The site addressed here, on a bacterial acylphosphatase, asks an antibody to deal with two kinds of chemistry at once. A helix presents acidic and basic side chains close together, interspersed with a tyrosine and a valine, while the neighbouring loops expose leucines and a proline. A binder must cover the nonpolar surface without stripping water from charges for which it offers no partner. The binder is an antibody Fv, altered in steps, each of which introduces mutations into the best design so far, called the parent sequence. All structures, and all verdicts on whether a mutation strengthens, weakens or maintains binding, come from computation rather than measurement.

The target sequence is: MAMVRIQAIVRGRVQGVLFRDYTVKEAGRFGLSGWVRNREDGTVETEFQGDAEEVALMVNWLRQGSPLSQVTGVDTASAKVNPEESGFMVRY

The starting Fv is: VH: QITLKESGPTLVKPTQTLTLTCTFSGFSLSDPGVYVSWIRQPPGKALEWLASILYDDLKLYNPSLKSRLTVTKDTSKNQVVLTMTNMDPVDTATYYCARFYLFGPNYWGQGTLVTVSS VL: DIQMTQSPSSLSTSVGDRVTITCRASQDISNYLAWYQQKPGKAPKLLIYDASTLQSGVASRFSGSGSGTDFTFTISSLQPEDVATYFCQQQWSPSLTFGQGTKLEIK

Modelled complex:
């Protein structure tokens, strides 16, 4: 079982369209832990960790986004796994 | 303990404006992921979505009816208000308000029948 | 918007029979689908949400399955009190859409 962690910055019309709410739901469905937040520059930032296959599915989902969003790009970077983290929540 | 109740006139004349109020308890429209929708059902026909208003004040309308609909909320009074202009006999229906949580169970009011006739 | 195509439009069968109703979405809605029962003069009663999660207090003979675009609702053994109209609703978008309904009757 390979645990990996990804940081993602989601660009586009992604705030005020329930993006964080859907991110929490999808991350939970994939069994991932982490968090999501709105940034002041209009992007959505998320970090999530779990099994490499589920993390890849989550990155793919971010490219589609919530139903009212228009995602124009997703930037990803590796992040250090936090083995004590559980659950997925909105940060402020 | 989530409840919703629709109130307003039950008889409206053609061309008049209908105003319906949904009064609810057991949740806040400020709660993330919460929204309230108005749905109607003409007698013997399918359900038709009218409008939704979300916790962040995003408002969505059925495109075929958008020019006639306005939805607003008063979070301090736990109320959502629907206004529908230029009523016609084909608008006779039971009107429901319902609370949805994006990723969980939903709850409906009992509905109120609105009859549009001379 | 997301079109919901439900079949059949009506169904007549016997007490004890297995009932199957299908719902197809015009786009991928993941598992965001609800099933309702509605009896004349009553508000819709939620039976199933998230495609397969049984609402509290709902009899175990009701079940749902599917994801993506194809969803199935099943009554494992039809009871007389199950006579009603059943319909699906996508919960993917707050711009709600509903199936047209299936009227279930007993022969």
């Amino acid at each position: 079982m390979a645990m990996v962690r990804i940081q993602a910055i989601v660009r586009g019309r992604v705030q005020g369209v329930l993006f964080r709410d859907y991110t929490v739901k999808e991350a939970g469905r994939f069994g991932l832990s982490g968090w999501v937040r709105n940034r002041e520059d209009g992007t959505v930032e998320t970090e999530f960790q779990g099994d490499a296959e589920e993390v890849a599915l989550m990155v793919n989902w971010l490219r589609q986004g919530s139903p009212l969003s228009q995602v124009t790009g997703v930037d990803t970077a590796s992040a250090k796994v936090n083995p004590e983290e559980s659950g997925f929540m909105v940060r402020y | 303990q989530i409840t919703l109740k629709e109130s307003g006139p039950t008889l409206v004349k053609p061309t008049q404006t209908l105003t319906l109020t949904c009064t609810f308890s057991g949740f806040s429209l400020s709660d993330p992921g919460v929204y309230v929708s108005w749905i109607r059902q003409p007698p013997g026909k399918a359900l038709e979505w009218l409008a939704s208003i979300l916790y962040d004040d995003l408002k969505l309308y059925n495109p075929s009816l958008k020019s006639r609909l306005t939805v607003t909320k008063d979070t301090s009074k736990n109320q959502v208000v629907l206004t529908m202009t230029n009523m016609d006999p084909v608008d006779t229906a039971t009107y429901y308000c319902a609370r949805f949580y994006l990723f969980g169970p939903n709850y409906w009011g009992q509905g109120t029948l609105v009859t549009v006739s001379s | 918007d997301i079109q919901m195509t439900q079949s059949p439009s009506s169904l007549s069968t016997s007490v004890g029979d297995r009932v199957t109703i299908t719902c197809r979405a015009s786009q991928d809605i993941s598992n965001y689908l609800a099933w309702y029962q509605q009896k004349p003069g009553k508000a819709p009663k939620l039976l199933i949400y998230d495609a397969s999660t049984l609402q509290s207090g709902v009899a175990s003979r009701f079940s749902g399955s599917g994801s993506g675009t194809d969803f199935t609702f099943t009554i494992s053994s039809l009871q007389p009190e199950d006579v009603a109209t059943y319909f699906c609703q996508q919960q993917w978008s707050p711009s709600l859409t509903f199936g047209q309904g299936t009227k279930l009757e007993i022969k």

Residues are numbered sequentially along each chain, not by an antibody numbering scheme. In the starting model, the heavy chain meets target L18, D21, Y22, K25 and L68, and the light chain meets target Y22, K25, E26 and P67.

The first step is heavy-chain Y55->R + light-chain N31->Y. The original tyrosine, in CDR-H2, rests against target L18 and hydrogen-bonds to D21, while the asparagine, in CDR-L1, only grazes target K25 and R29. The variant is expected to be a stronger binder and becomes the parent sequence. The arginine forms a salt bridge with target D21, despite lying near the like charge of R20, and the new tyrosine lies against target K25 and R29. Heavy-chain G33 also gains a backbone hydrogen bond to target D21. Charge pairing and added packing are both plausible causes, and this step cannot separate them.

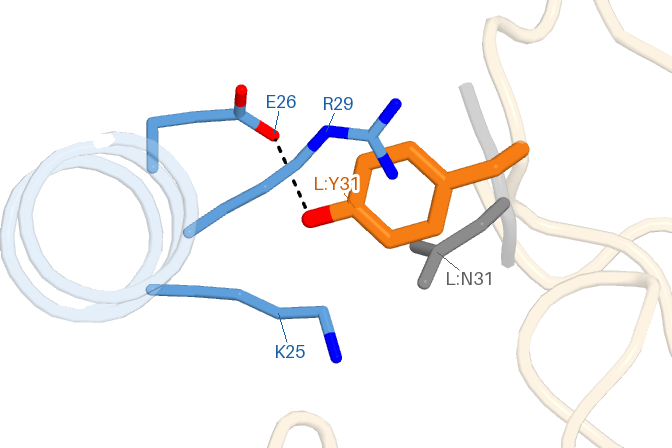
Light-chain N31->Y beside target K25, E26 and R29, with the old side chain gray, the new one orange and target residues blue. The close-ups each come from a single predicted structure, whose polar contacts are dashed; the text goes by what most predictions agree on, which may be fewer bonds.

Light-chain Q91->E places a charge in CDR-L3, where the glutamine makes only marginal contact with target Y22. This mutation is expected to help, and it is carried forward. The glutamate is just as peripheral, so direct contacts do not explain the gain. A longer-range attraction to the basic residues of the target helix is one possibility.

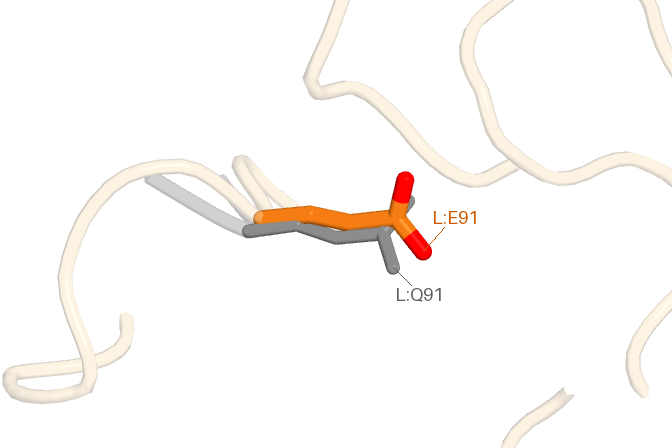
Light-chain Q91->E, with no target residue near enough to be drawn.

Light-chain Y32->G removes a CDR-L1 side chain that lies against target Y22, K25 and E26 and hydrogen-bonds to E26. The result is expected to be a much weaker binder and is discarded. Glycine keeps no stable contact. Although light-chain S93 now meets target P67, heavy-chain G33 loses its backbone bond to target D21, and heavy-chain L102 loses both its backbone bond and its packing with target K25. The tyrosine therefore seems to help position both chains on the helix.

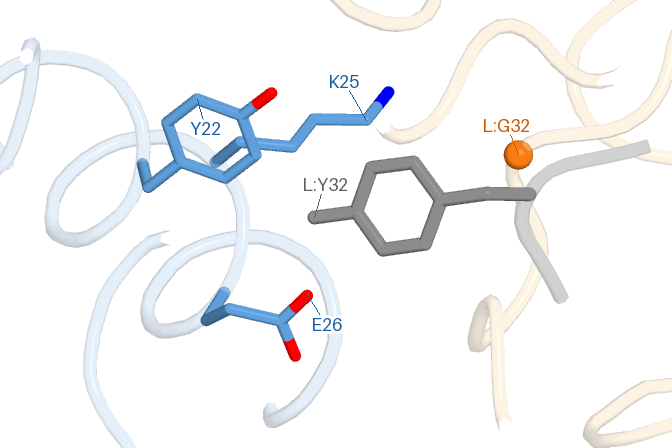
Light-chain Y32->G with target Y22, K25 and E26.

Heavy-chain G33->S + R55->Y alters two partners of target D21: the CDR-H1 glycine with its backbone hydrogen bond, and the arginine with its salt bridge. Together the mutations are expected to hurt greatly, and neither is kept. The variant cannot be placed reliably on the target, so its contacts are unknown, and this step alone assigns the loss to neither mutation.

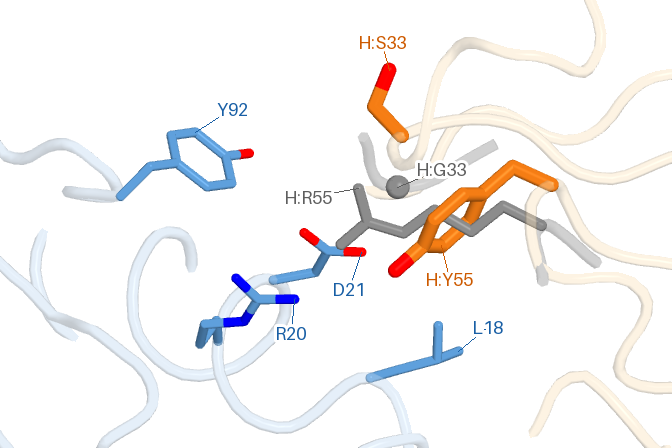
Heavy-chain G33->S + R55->Y, laid onto the pose of the parent sequence, with target L18, R20, D21 and Y92.

In CDR-H2, heavy-chain L60->S replaces a leucine that sits against target L68. A weaker binder is expected, so the leucine stays. Serine makes no lasting contact, and heavy-chain L58 meets target L68 instead. That substitute apparently does not make up for the original pairing of nonpolar side chains.

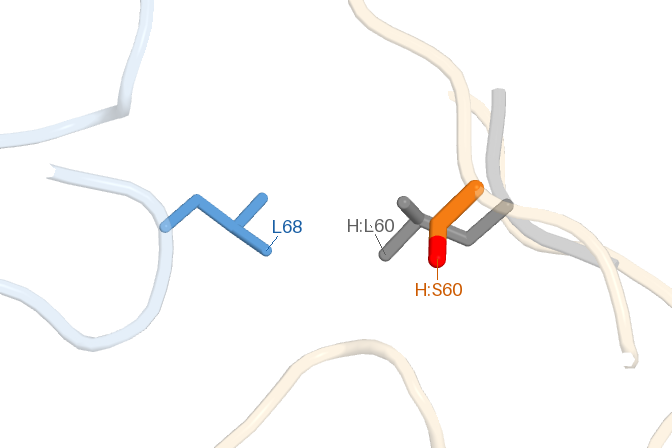
Heavy-chain L60->S with target L68.

Light-chain W92->Y exchanges one aromatic residue for another in CDR-L3. The tryptophan spans target Y22, S66 and P67 and makes a backbone hydrogen bond to Y22. The exchange is expected to hurt and is not retained. Tyrosine preserves the hydrogen bond but packs only against target P67, suggesting that its single ring cannot bridge helix and loop as the larger indole does.

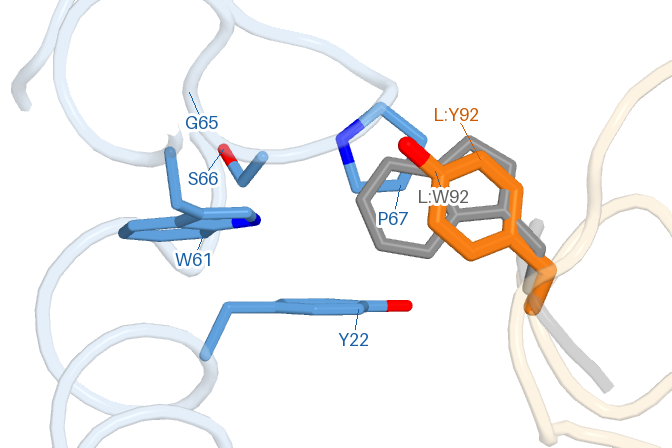
Light-chain W92->Y with target Y22, W61, G65, S66 and P67.

Heavy-chain L102->N concerns a CDR-H3 leucine that nestles against target D21, Y22 and K25 and forms a backbone hydrogen bond to K25. This variant is expected to be a far weaker binder, leaving the parent sequence unchanged. The backbone bond survives, but the packing disappears. Asparagine is not much smaller than leucine, so polarity is the likely problem: an amide poorly suits a surface formed by an aromatic ring and the carbon portions of charged residues.

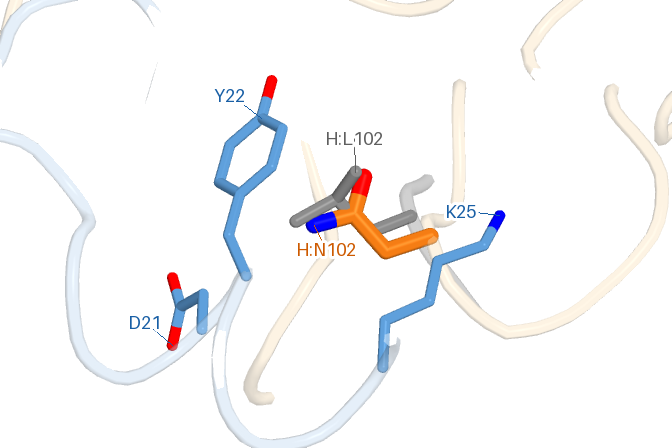
Heavy-chain L102->N with target D21, Y22 and K25.

Heavy-chain P32->L changes a CDR-H1 proline that merely brushes target D21. The mutation is expected to help and enters the parent sequence. Leucine packs against target D21, V24 and V90, although heavy-chain L102 gives up its packing with target K25, and heavy-chain F103 its packing with target D21. Reaching the nonpolar patch formed by the valines, one on the helix and one on a strand, probably outweighs these losses.

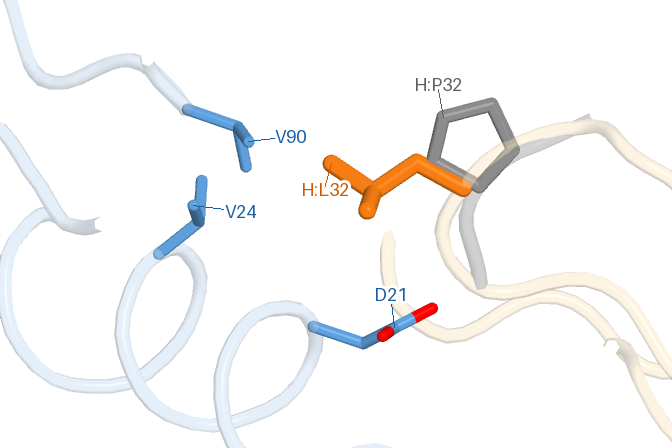
Heavy-chain P32->L with target D21, V24 and V90.

The next step is heavy-chain R55->N + light-chain S93->R. In the parent sequence the arginine lies against target L18 and pairs with D21 near R20, while the CDR-L3 serine scarcely reaches target P67. The combination is expected to be a much weaker binder and is set aside. Asparagine has no persistent contact; the new light-chain arginine packs against target P67, but neighbouring light-chain W92 loses target S66. The missing salt bridge is a reasonable suspect, though the disturbance in CDR-L3 may also contribute.

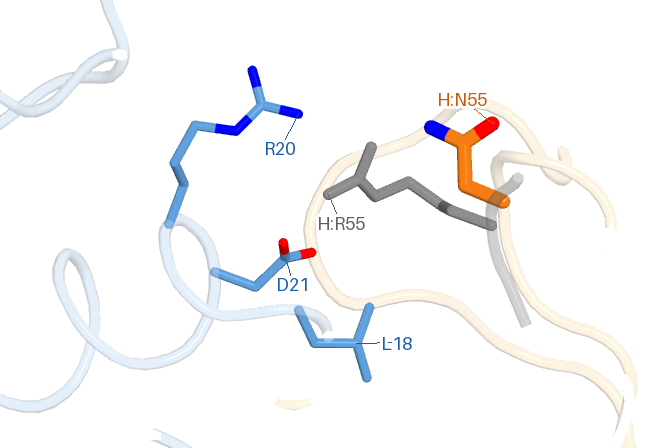
Heavy-chain R55->N with target L18, R20 and D21.

Heavy-chain L54->W + light-chain D50->S enlarges a CDR-H2 residue touching target L18 and replaces a CDR-L2 aspartate that forms a salt bridge with target K25. These mutations are expected to hurt severely, and both are dropped. Tryptophan contacts target L18 and now D21, whereas serine hardly touches K25. The lysine may be left partly covered without a countercharge, or the indole may crowd target D21; the paired change leaves this open.

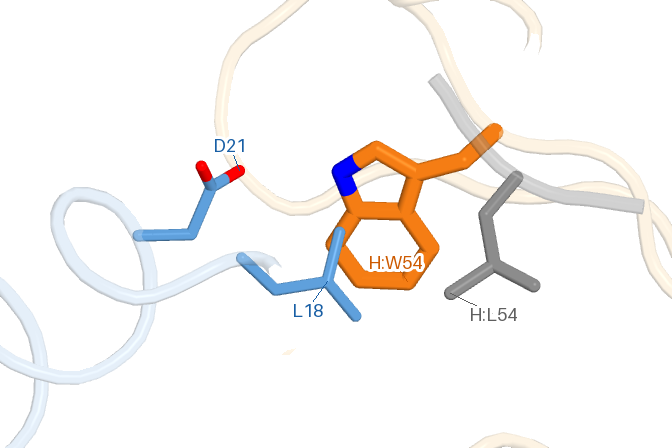
Heavy-chain L54->W with target L18 and D21.

Heavy-chain G33->H + F103->I modifies the glycine bonded through its backbone to target D21 and a CDR-H3 phenylalanine covering target V24 and K25. A far weaker binder is expected, and the parent sequence stands. Histidine keeps the backbone bond, adds another hydrogen bond to target D21 and packs against D21 and V24. Isoleucine retains only target K25, and heavy-chain L32 loses target D21. The histidine may gain its contacts at its neighbour's expense, but loss of the aromatic ring could matter as well.

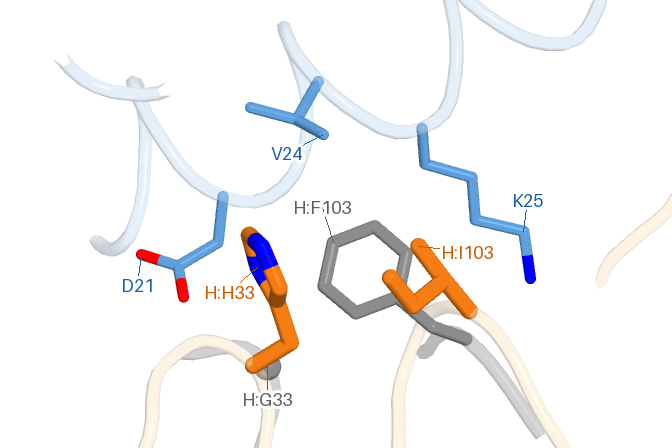
Heavy-chain G33->H + F103->I with target D21, V24 and K25.

Light-chain W92->M puts a flexible nonpolar side chain in place of the indole lying across target Y22, S66 and P67. It is expected to hurt, so tryptophan remains. Like tyrosine, methionine keeps the backbone bond to target Y22 and the contact with P67, but no longer packs against Y22 or S66. The shared pattern suggests that the breadth of the indole matters more than aromaticity or hydrophobicity alone.

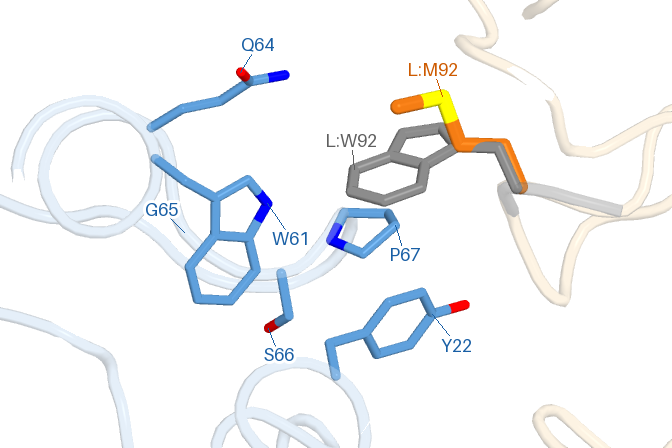
Light-chain W92->M with target Y22, W61, Q64, G65, S66 and P67.

Heavy-chain L60->Y introduces a ring where leucine meets target L68. The variant is expected to be a much weaker binder and is not pursued. Tyrosine still contacts target L68, and heavy-chain L58 gains contact with target L18, so the contacts offer no clear explanation. Taken with the serine variant, the result suggests a preference for a medium-sized aliphatic side chain.

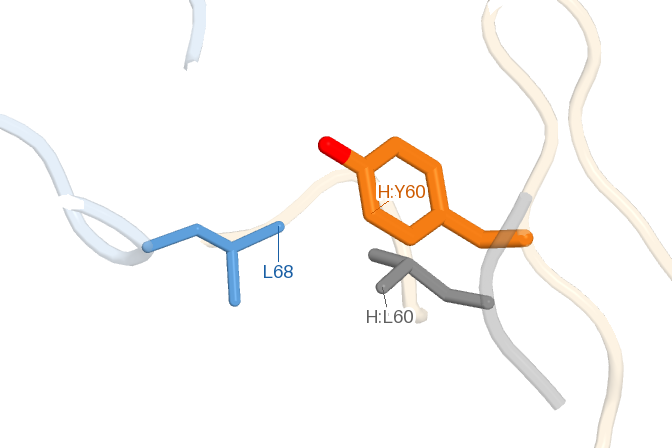
Heavy-chain L60->Y with target L68.

Heavy-chain L32->V shortens the side chain that reaches target D21, V24 and V90. This is expected to hurt, and leucine is retained. Valine holds target D21 and V90 but misses V24, and a new salt bridge between heavy-chain D56 and target R20 evidently does not compensate. Since both proline and valine fare worse than leucine, reach across the whole patch seems important.

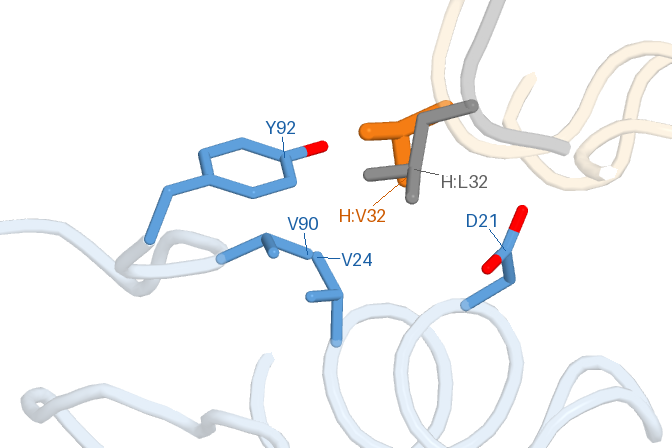
Heavy-chain L32->V with target D21, V24, V90 and Y92.

Light-chain P94->L replaces a CDR-L3 proline in glancing contact with target Y22 and P67. The resulting Fv is expected to be a weaker binder and is passed over. Leucine packs against target Y22, P67 and L68, yet light-chain W92 loses target S66. Proline restricts the backbone and may hold the loop in a shape that seats the tryptophan, a role that extra contacts would not replace.

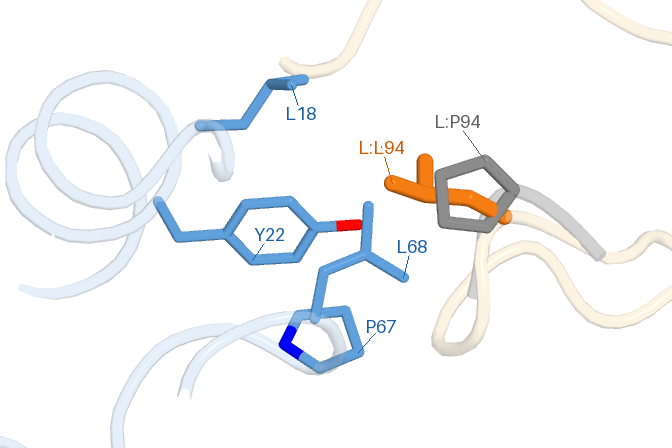
Light-chain P94->L with target L18, Y22, P67 and L68.

Light-chain Y31->E substitutes an acid for the ring lying against target K25 and R29. Binding is expected to stay about the same, and the parent sequence keeps its tyrosine. Glutamate only skims target R29 and forms no salt bridge. Either the ring's packing is worth little, or general charge attraction offsets its loss.

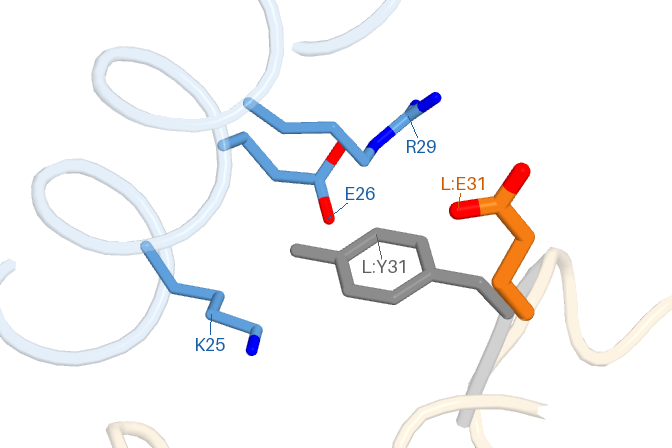
Light-chain Y31->E with target K25, E26 and R29.

Heavy-chain G33->S, now made alone, adds a small side chain to the glycine whose backbone bonds to target D21. It is expected to hurt greatly and is rejected. Serine keeps that bond and adds another to target D21, and heavy-chain L102 regains its packing with target K25, but heavy-chain L32 loses target V90. The histidine variant also cost that leucine a contact, so glycine may supply the space or backbone geometry it needs. Serine alone could thus account for the earlier result of heavy-chain G33->S + R55->Y, although the parent sequence then differed.

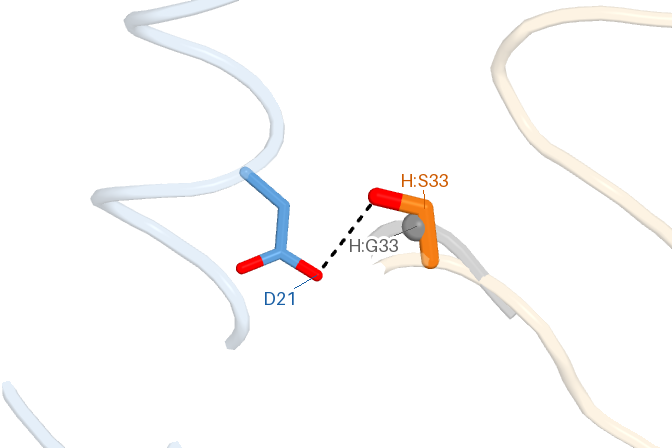
Heavy-chain G33->S with target D21.

Light-chain Y31->Q places a neutral amide where tyrosine contacts target K25 and R29. No appreciable change in binding is expected, and tyrosine again stays. Glutamine, like glutamate, makes only a faint contact with target R29. Because the neutral and acidic residues fare alike, the simpler inference is that packing here contributes little.

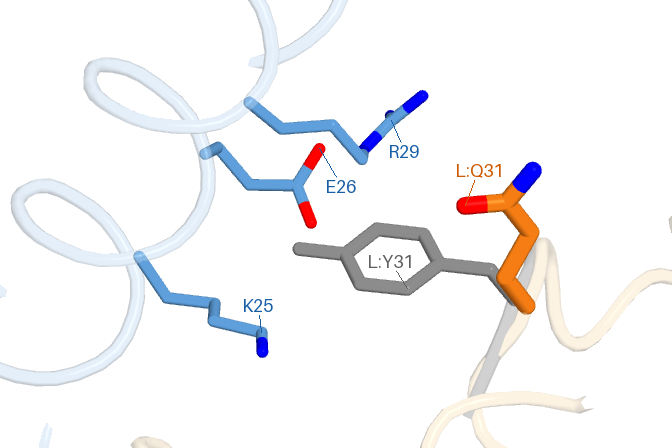
Light-chain Y31->Q with target K25, E26 and R29.

The best design overall carries heavy-chain P32->L + Y55->R and light-chain N31->Y + Q91->E. It is expected to be a much stronger binder than the starting Fv, and its interface is modelled with confidence.

Its sequence is: VH: QITLKESGPTLVKPTQTLTLTCTFSGFSLSDLGVYVSWIRQPPGKALEWLASILRDDLKLYNPSLKSRLTVTKDTSKNQVVLTMTNMDPVDTATYYCARFYLFGPNYWGQGTLVTVSS VL: DIQMTQSPSSLSTSVGDRVTITCRASQDISYYLAWYQQKPGKAPKLLIYDASTLQSGVASRFSGSGSGTDFTFTISSLQPEDVATYFCQQEWSPSLTFGQGTKLEIK

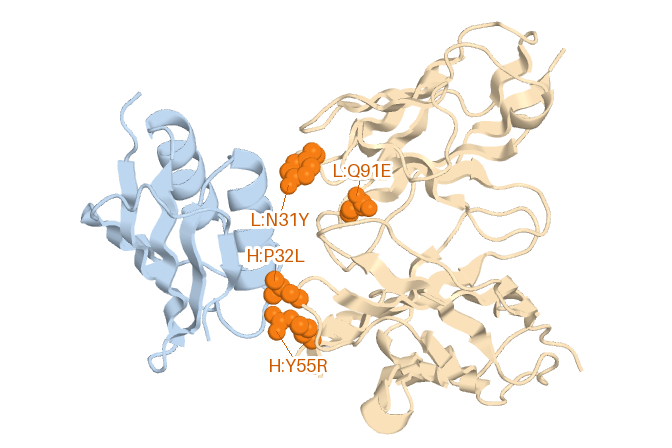
The whole final complex, with the target pale blue, the binder pale orange and side chains that differ from the start as orange spheres.

On the target helix, the predictions favor nonpolar packing accompanied by polar partners for the charges. Heavy-chain L102 lies against target D21 and Y22, light-chain Y32 covers target Y22 and K25 while hydrogen-bonding to E26, and heavy-chain L32 reaches target V24 and V90, with glycine beside it at position 33. The favored design also pairs heavy-chain R55 with target D21 and light-chain D50 with target K25, and keeps heavy-chain L54 and F103, although these positions are tested only in combinations. On the target loop, the predictions favor the broad ring of light-chain W92 across S66 and P67, proline at light-chain 94, and leucine at heavy-chain 60 against target L68. Glutamate is preferred to glutamine at light-chain 91 for reasons the contacts leave unclear, while light-chain 31 accepts tyrosine, glutamate or glutamine. The predictions disfavor shrinking the main packing residues or making them polar, and also disfavor adding bulk at heavy-chain 33 or 60 or light-chain 94, even where the larger side chain makes more contacts.